# Reshaping a nanobody against a phage tail assembly chaperone-like protein

The target, a bacterial phage tail assembly chaperone-like domain-containing protein: MTRFHKTSAGNVPYTAEEETARDIEEQAWADGEDARELDAIRAQRNHLLSETDWMANSDVVMTDDWKEYRQALRDITNNNTIYADVVWPDKP

The starting nanobody: DVQLQASGGGSVQAGGSLRLSCVASQNIDDDDLMGWYRQVPGSQRERVALIGVRKAYYAGSVEGRFTISRDNAKNSIYLQMNNLKPEDSAVYYCRAYVGGPYWGQGTQVTVSS

In silico complex, binder last:
């Protein structure tokens, strides 16, 4: 299948060099699938952790349930590799 | 938001064949990667096949037996599964990257020995 540049004058086929460069980019994207899944898991973990960061203030006593919740979040990537399959811990 | 509808699962004997289909609710860009994953109970999904513009990418366990194909006019991808083995039994999910990763509902494939 040939790739095209979309221009105001119509579709212009990629050159052989451009097709090679795009094939390399496509391969790299396919190879990066696992890393992108882990990055998505880490982003959600970091978001959930940040919602509780106020509890780490010296003026607040963090209960054991919240400590366990935060630890489960920190450990979330130990056994999860696909974002859609993660079972997130419940907030206390 | 993109909806993906997977179909074509079923029960077959080992050595048999099935063809899965996945239809997207909107046009898929020619440059978008699409693919198939599978999941057995208690495990994370594993990648089976991806298809790009010029190349298909297969997991080693299915190479030579499975063929992914793409019909952009129908917003569809297909997975032809030949010489099925009991270890191919799983729920099969299609995936698309139209503006972000989207998953279909699964279709069950069961291969009996």
């Amino acid at each position: 299948m040939t790739r095209f540049h979309k221009t105001s004058a119509g579709n212009v086929p990629y050159t052989a060099e451009e097709e090679t460069a795009r094939d390399i980019e496509e391969q790299a994207w396919a190879d990066g699938e696992d890393a992108r899944e882990l990055d998505a898991i880490r982003a959600q973990r970091n978001h959930l952790l940040s919602e509780t960061d106020w509890m780490a203030n010296s003026d607040v006593v963090m209960t054991d349930d919240w400590k366990e919740y935060r630890q489960a979040l920190r450990d979330i990537t130990n056994n999860n590799t696909i974002y859609a399959d993660v079972v997130w811990p419940d907030k206390p | 938001d993109v909806q993906l509808q997977a179909s074509g699962g079923g029960s077959v004997q080992a050595g048999g064949s099935l063809r899965l289909s996945c239809v997207a609710s909107q046009n898929i860009d020619d440059d978008d990667l699409m693919g198939w994953y599978r999941q057995v109970p208690g495990s994370q999904r594993e990648r089976v096949a991806l298809i790009g513009v010029r190349k298909a990418y297969y997991a080693g366990s299915v190479e030579g037996r499975f063929t992914i194909s793409r019909d952009n006019a129908k917003n569809s991808i297909y997975l032809q599964m030949n010489n099925l083995k009991p270890e191919d039994s799983a729920v099969y999910y299609c995936r698309a990257y139209v503006g972000g990763p989207y998953w279909g509902q699964g279709t069950q494939v069961t291969v009996s020995s």

The site is a largely acidic helical surface from target Glu19 to Glu37, with nonpolar footing at Trp29 and Ala30, plus Met1, Arg3 and the stretch around Asp85. Both chains are numbered sequentially, without an antibody numbering scheme.

All structures and outcomes here come from computation, and no affinity has been measured. Each mutant is made from, and compared with, the best design so far, called the incumbent. Mutations are always in the nanobody.

## 1. L50V and G52L

In CDR2, Leu50 rests on target Ala30 and Gly52 grazes target Glu26. Predicted affinity falls sharply, and the incumbent stays. The mutant cannot be placed reliably. Valine may reach too little, or leucine may crowd the helix.

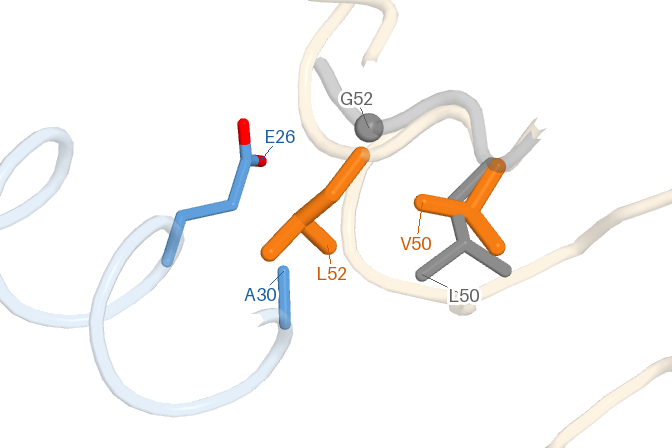
L50V and G52L, overlaid on the earlier pose near target Glu26 and Ala30, with old side chains gray, new ones orange and target residues blue. Each close-up shows one of several predicted models, with close polar atoms joined by dashes; the discussion ignores those that don't recur across predictions.

## 2. L33F and Y97W

Leu33 in CDR1 lies against target Glu26, Trp29 and Ala30, while Tyr97 in CDR3 hydrogen-bonds to target Glu33. Predicted affinity rises, and this mutant becomes the incumbent.

Phe33 keeps leucine's partners. Trp97 loses the hydrogen bond but reaches target Trp29. Added aromatic contact plausibly outweighs this loss and other polar losses nearby, though neither mutation can be credited alone.

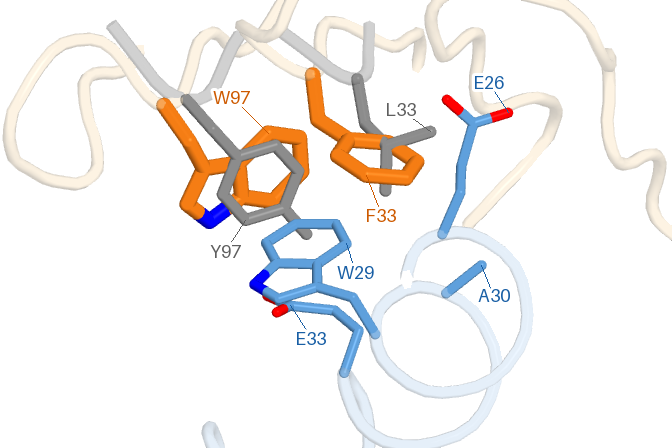
L33F and Y97W beside target Glu26, Trp29, Ala30 and Glu33.

## 3. D31N and R54F

Nanobody Asp31 in CDR1 forms a salt bridge with target Arg22. Arg54 in CDR2 bridges to target Glu19 and Asp23, despite lying near the like-charged target Arg3.

The mutant is far less likely to bind, by the model, and is dropped. No dependable pose emerges, perhaps because neither neutral replacement can form salt bridges.

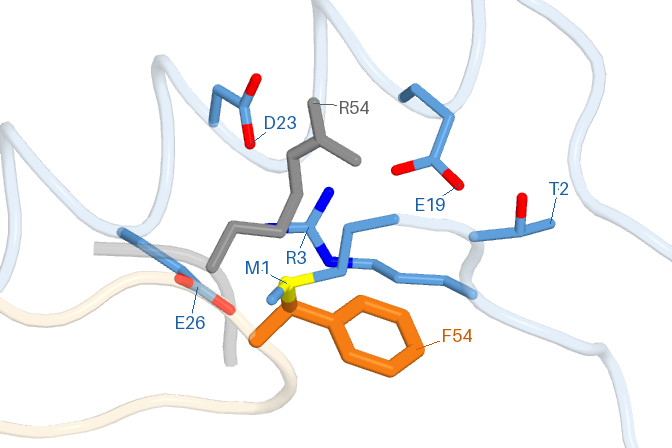
R54F near target Arg3, Glu19, Asp23 and Glu26.

## 4. F33D and R54K

Phe33 covers target Glu26, Trp29 and Ala30, and Arg54 pairs with target Glu19 and Asp23. Predicted affinity falls steeply, so the incumbent stands.

The binding geometry is uncertain. Aspartate would put negative charge beside target Glu26, and lysine, though positive, may span two carboxylates less well than arginine.

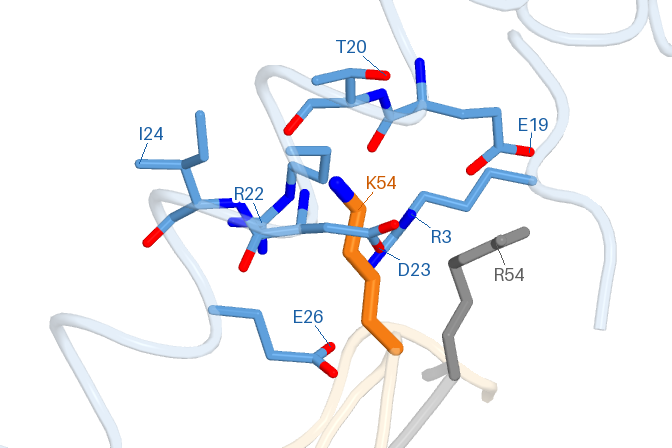
R54K, overlaid on the earlier pose near target Arg3, Glu19 and Asp23.

## 5. F33Y and Y57R

Phe33 sits by target Glu26, Trp29 and Ala30, and Tyr57 in CDR2 leans on target Gln27 and Ala30. By the model, binding becomes much less likely, and the pair is discarded. With no trustworthy pose, the contacts cannot show whether the added hydroxyl, the new charge or their combination is responsible.

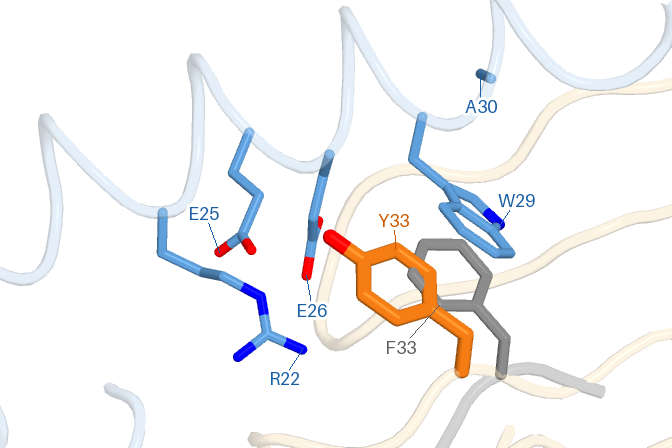
F33Y near target Glu26, Trp29 and Ala30.

## 6. V53K and R95T

Val53 in CDR2 touches target Met1 and Arg3, and its backbone hydrogen-bonds to target Glu26. Arg95 in CDR3 forms salt bridges with target Glu33 and Glu37.

A large fall in predicted affinity leaves the incumbent in place. The pose is unresolved, but lysine would bring positive charge toward target Arg3, and threonine cannot replace the salt bridges.

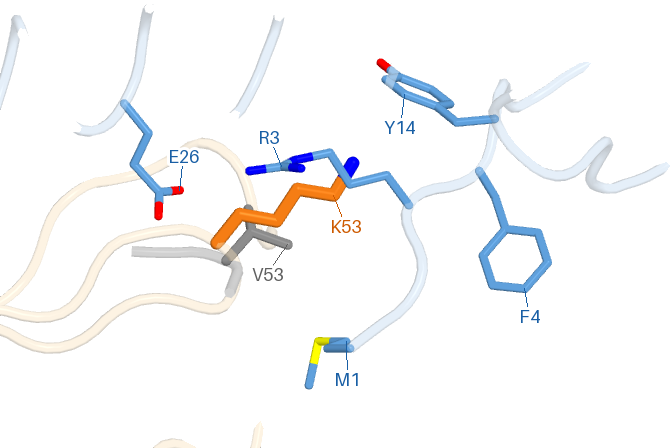
V53K, overlaid on the earlier pose near target Met1, Arg3 and Glu26.

## 7. V53H and W97L

Val53 meets target Met1, Arg3 and Glu26, while Trp97 lies against target Trp29 and Glu33. The mutant is much less likely to bind, by the model, and is set aside.

Both replacements keep these partners, and His53 adds a hydrogen bond to the target Met1 backbone. However, nanobody Arg54 loses close contact with target Arg3 and Asp23. That disturbance, or leucine's smaller surface, may explain the fall.

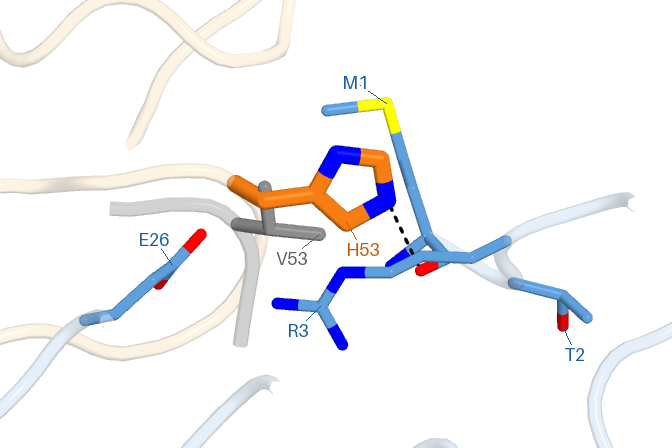
V53H beside target Met1, Arg3 and Glu26.

## 8. K55R and W97Y

Lys55 in CDR2 hydrogen-bonds to target Gln27 and, through its backbone, to target Glu26. Trp97 contacts target Trp29 and Glu33. Predicted affinity is essentially unchanged, and the incumbent remains.

Arg55 trades those bonds for contact with target Asp23. Tyr97 keeps tryptophan's partners and hydrogen-bonds to target Glu33, as does nanobody Tyr37. Gains and losses may cancel.

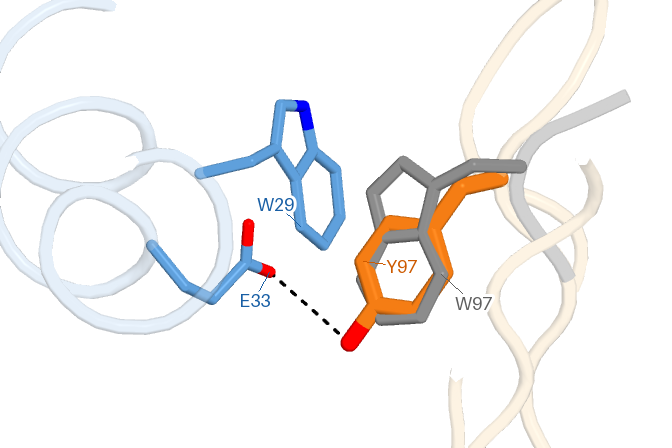
W97Y beside target Trp29 and Glu33.

## 9. K55I and P101S

Lys55 bonds to target Glu26 and Gln27, whereas Pro101 in CDR3 has no lasting target contact. The model finds this mutant more likely to bind, making it the incumbent.

Ile55 rests against target Asp23, and Ser101 remains out of contact. Nonpolar contact may serve position 55 better than lysine's hydrogen bonding, although serine could help indirectly through loop shape.

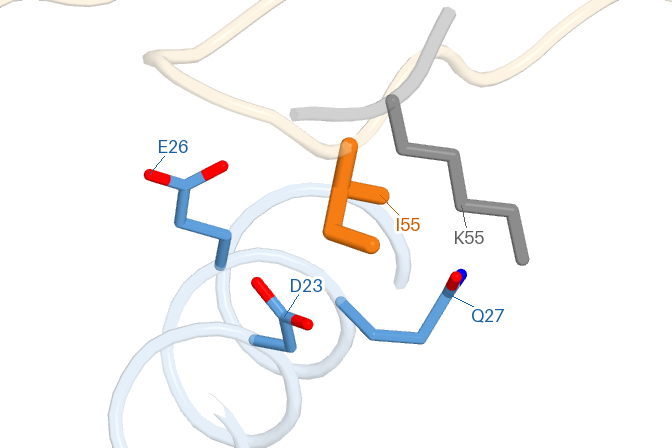
K55I beside target Asp23, Glu26 and Gln27.

## 10. D30K and R54M

Asp30 in CDR1 only brushes target Arg22, while Arg54 bridges to target Glu19 and Asp23. Predicted affinity falls a long way, and neither mutation is kept.

The model finds no convincing pose. Methionine cannot form the salt bridges, and lysine may repel target Arg22. Every replacement of Arg54 has fared badly, though always alongside another mutation.

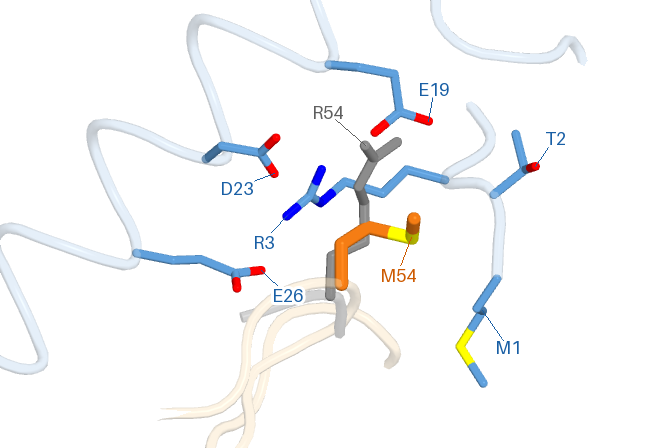
R54M near target Arg3, Glu19, Asp23 and Glu26.

## 11. G52K and Y57L

Gly52 skims target Glu26, and Tyr57 touches target Ala30. Binding is far less likely, by the model, so the incumbent holds. The mutant's placement is unreliable. Lysine might complement the glutamate's charge, but there may be no room for it, and leucine may reach the helix poorly.

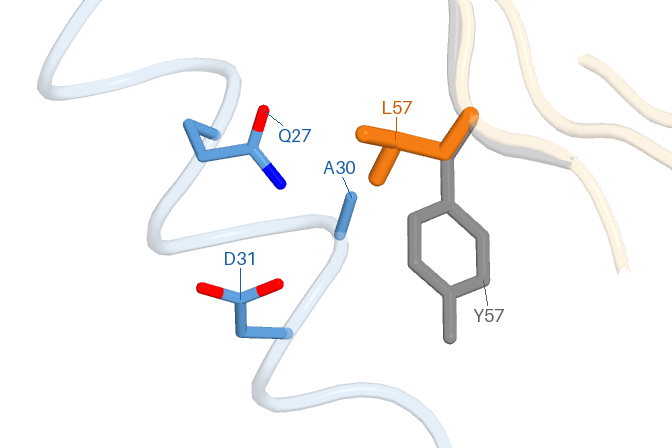
Y57L, overlaid on the earlier pose near target Gln27, Ala30 and Asp31.

## 12. F33Y and G52R

Phe33 lies on target Glu26 and Trp29, with Gly52 just within reach of the same glutamate. This pair brings a steep fall in predicted affinity and is rejected. No pose is well defined, but both mutations add bulk near target Glu26, so crowding is plausible.

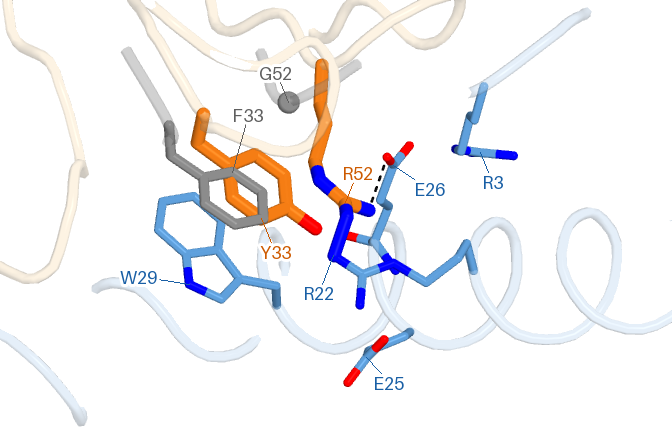
F33Y and G52R near target Arg22, Glu26 and Trp29.

## 13. Y57R and V98T

Tyr57 contacts target Ala30, while Val98 in CDR3 makes no persistent contact. Predicted affinity rises, and the mutant takes over as incumbent.

Arg57 keeps the alanine contact and adds a salt bridge to target Asp31, a likely contributor. Thr98 stays clear of the target, but neighboring Trp97 gains a hydrogen bond to target Glu33, and Leu50 reaches target Trp29. Y57R fared badly in mutant 5, suggesting that its partner mutation or background mattered there.

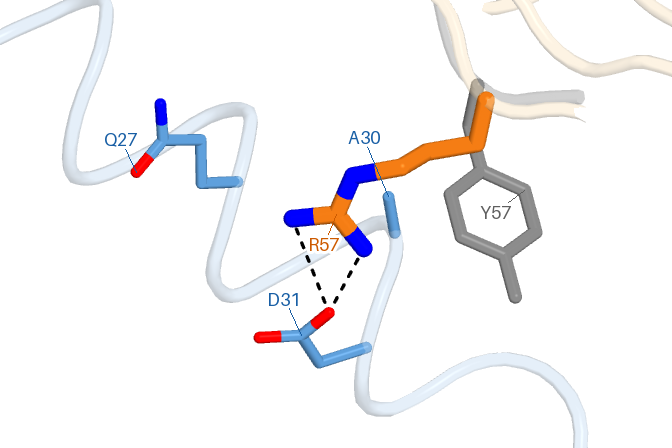
Y57R beside target Gln27, Ala30 and Asp31.

## 14. D30S and I55L

Asp30 lightly touches target Arg3, Phe4 and Glu26. Ile55 now lies along target Asp23, Glu26 and Gln27. The mutant is more likely to bind, by the model, and both mutations carry forward.

Ser30 makes no steady contact. Leu55 stays against target Glu26 and Gln27 and keeps its backbone bond, while framework Arg45 gains contact with target Ile82. Removing negative charge near an acidic surface may help, as may leucine's shape.

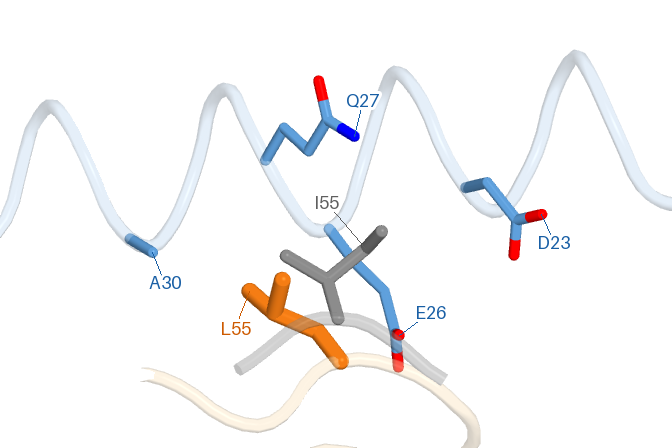
I55L beside target Asp23, Glu26, Gln27 and Ala30.

## 15. F33Y and R57Y

Phe33 contacts target Glu26 and Trp29, and Arg57 touches target Ala30 and pairs with target Asp31. Predicted affinity falls, and the incumbent is retained.

Tyr33 keeps the same partners. Tyr57 spreads over target Glu26, Gln27 and Ala30 and bonds to the Gln27 backbone, but the salt bridge disappears. Nanobody Val53 and Arg54 also lose contacts. The lost charge pair may matter, although every mutant carrying Tyr33 has fallen behind.

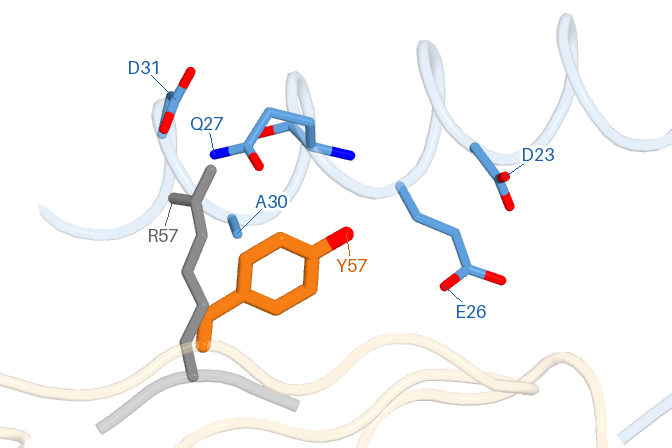
R57Y beside target Glu26, Gln27, Ala30 and Asp31.

## 16. L50R and G52N

Leu50 rests on target Trp29 and Ala30, and Gly52 sits at the edge of target Glu26. Predicted affinity falls heavily, and the incumbent stays. The model cannot settle on a pose. Arginine may suit the nonpolar patch poorly, and asparagine may crowd the helix.

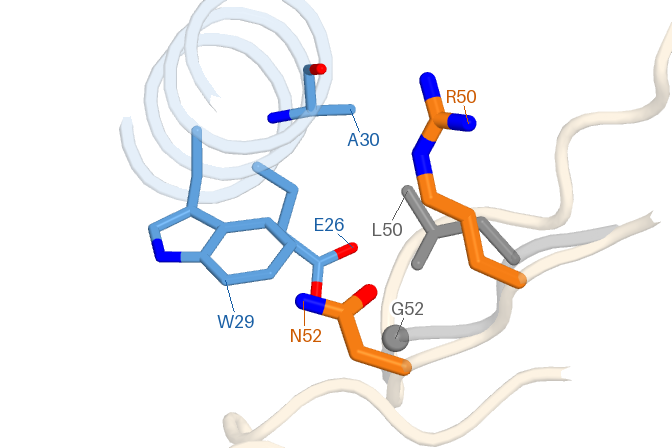
L50R and G52N, overlaid on the earlier pose near target Glu26, Trp29 and Ala30.

## The resulting design

Mutant 14 is the best overall, with a confidently modelled interface and much higher predicted affinity than the start. It carries D30S, L33F, K55L, Y57R, Y97W, V98T and P101S.

Its sequence: DVQLQASGGGSVQAGGSLRLSCVASQNIDSDDFMGWYRQVPGSQRERVALIGVRLARYAGSVEGRFTISRDNAKNSIYLQMNNLKPEDSAVYYCRAWTGGSYWGQGTQVTVSS

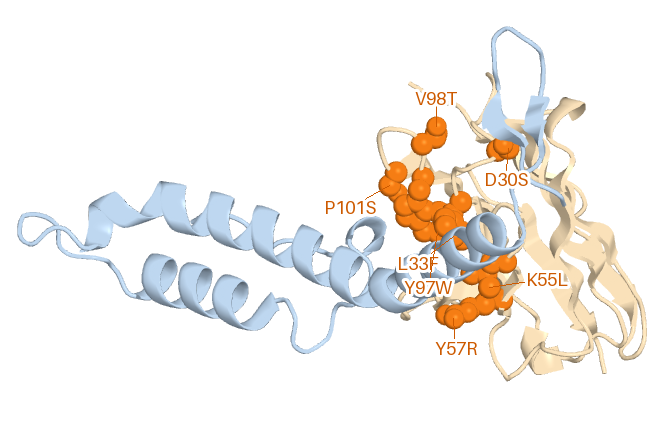
The final complex, with the target pale blue, the nanobody pale orange and side chains that differ from the start as orange spheres.

## What this target wants

Because mutations came in pairs, individual preferences are inferences. The predictions favor a nonpolar center: nanobody Phe33, Leu50 and an aromatic at 97 around target Trp29, with Val53 against target Met1 and Arg3, and Leu55 along target Glu26 and Gln27.

Around this center they favor arginines facing acids: nanobody Arg54 with target Glu19 and Asp23, Arg57 with target Asp31, and Arg95 with target Glu33 and Glu37. The framework, never mutated here, pairs Arg47 with target Asp34 and sets Gln39, Gln44 and Arg45 around target Asp85.

The predictions argue against replacing Gly52, Arg54 or Arg95, putting aspartate or tyrosine at 33, or putting lysine or histidine at 53. On this acidic target, positive charge appears useful where it has room and can reach a carboxylate, and is best kept away from target Arg3 at position 53 and from the nonpolar patch at position 50.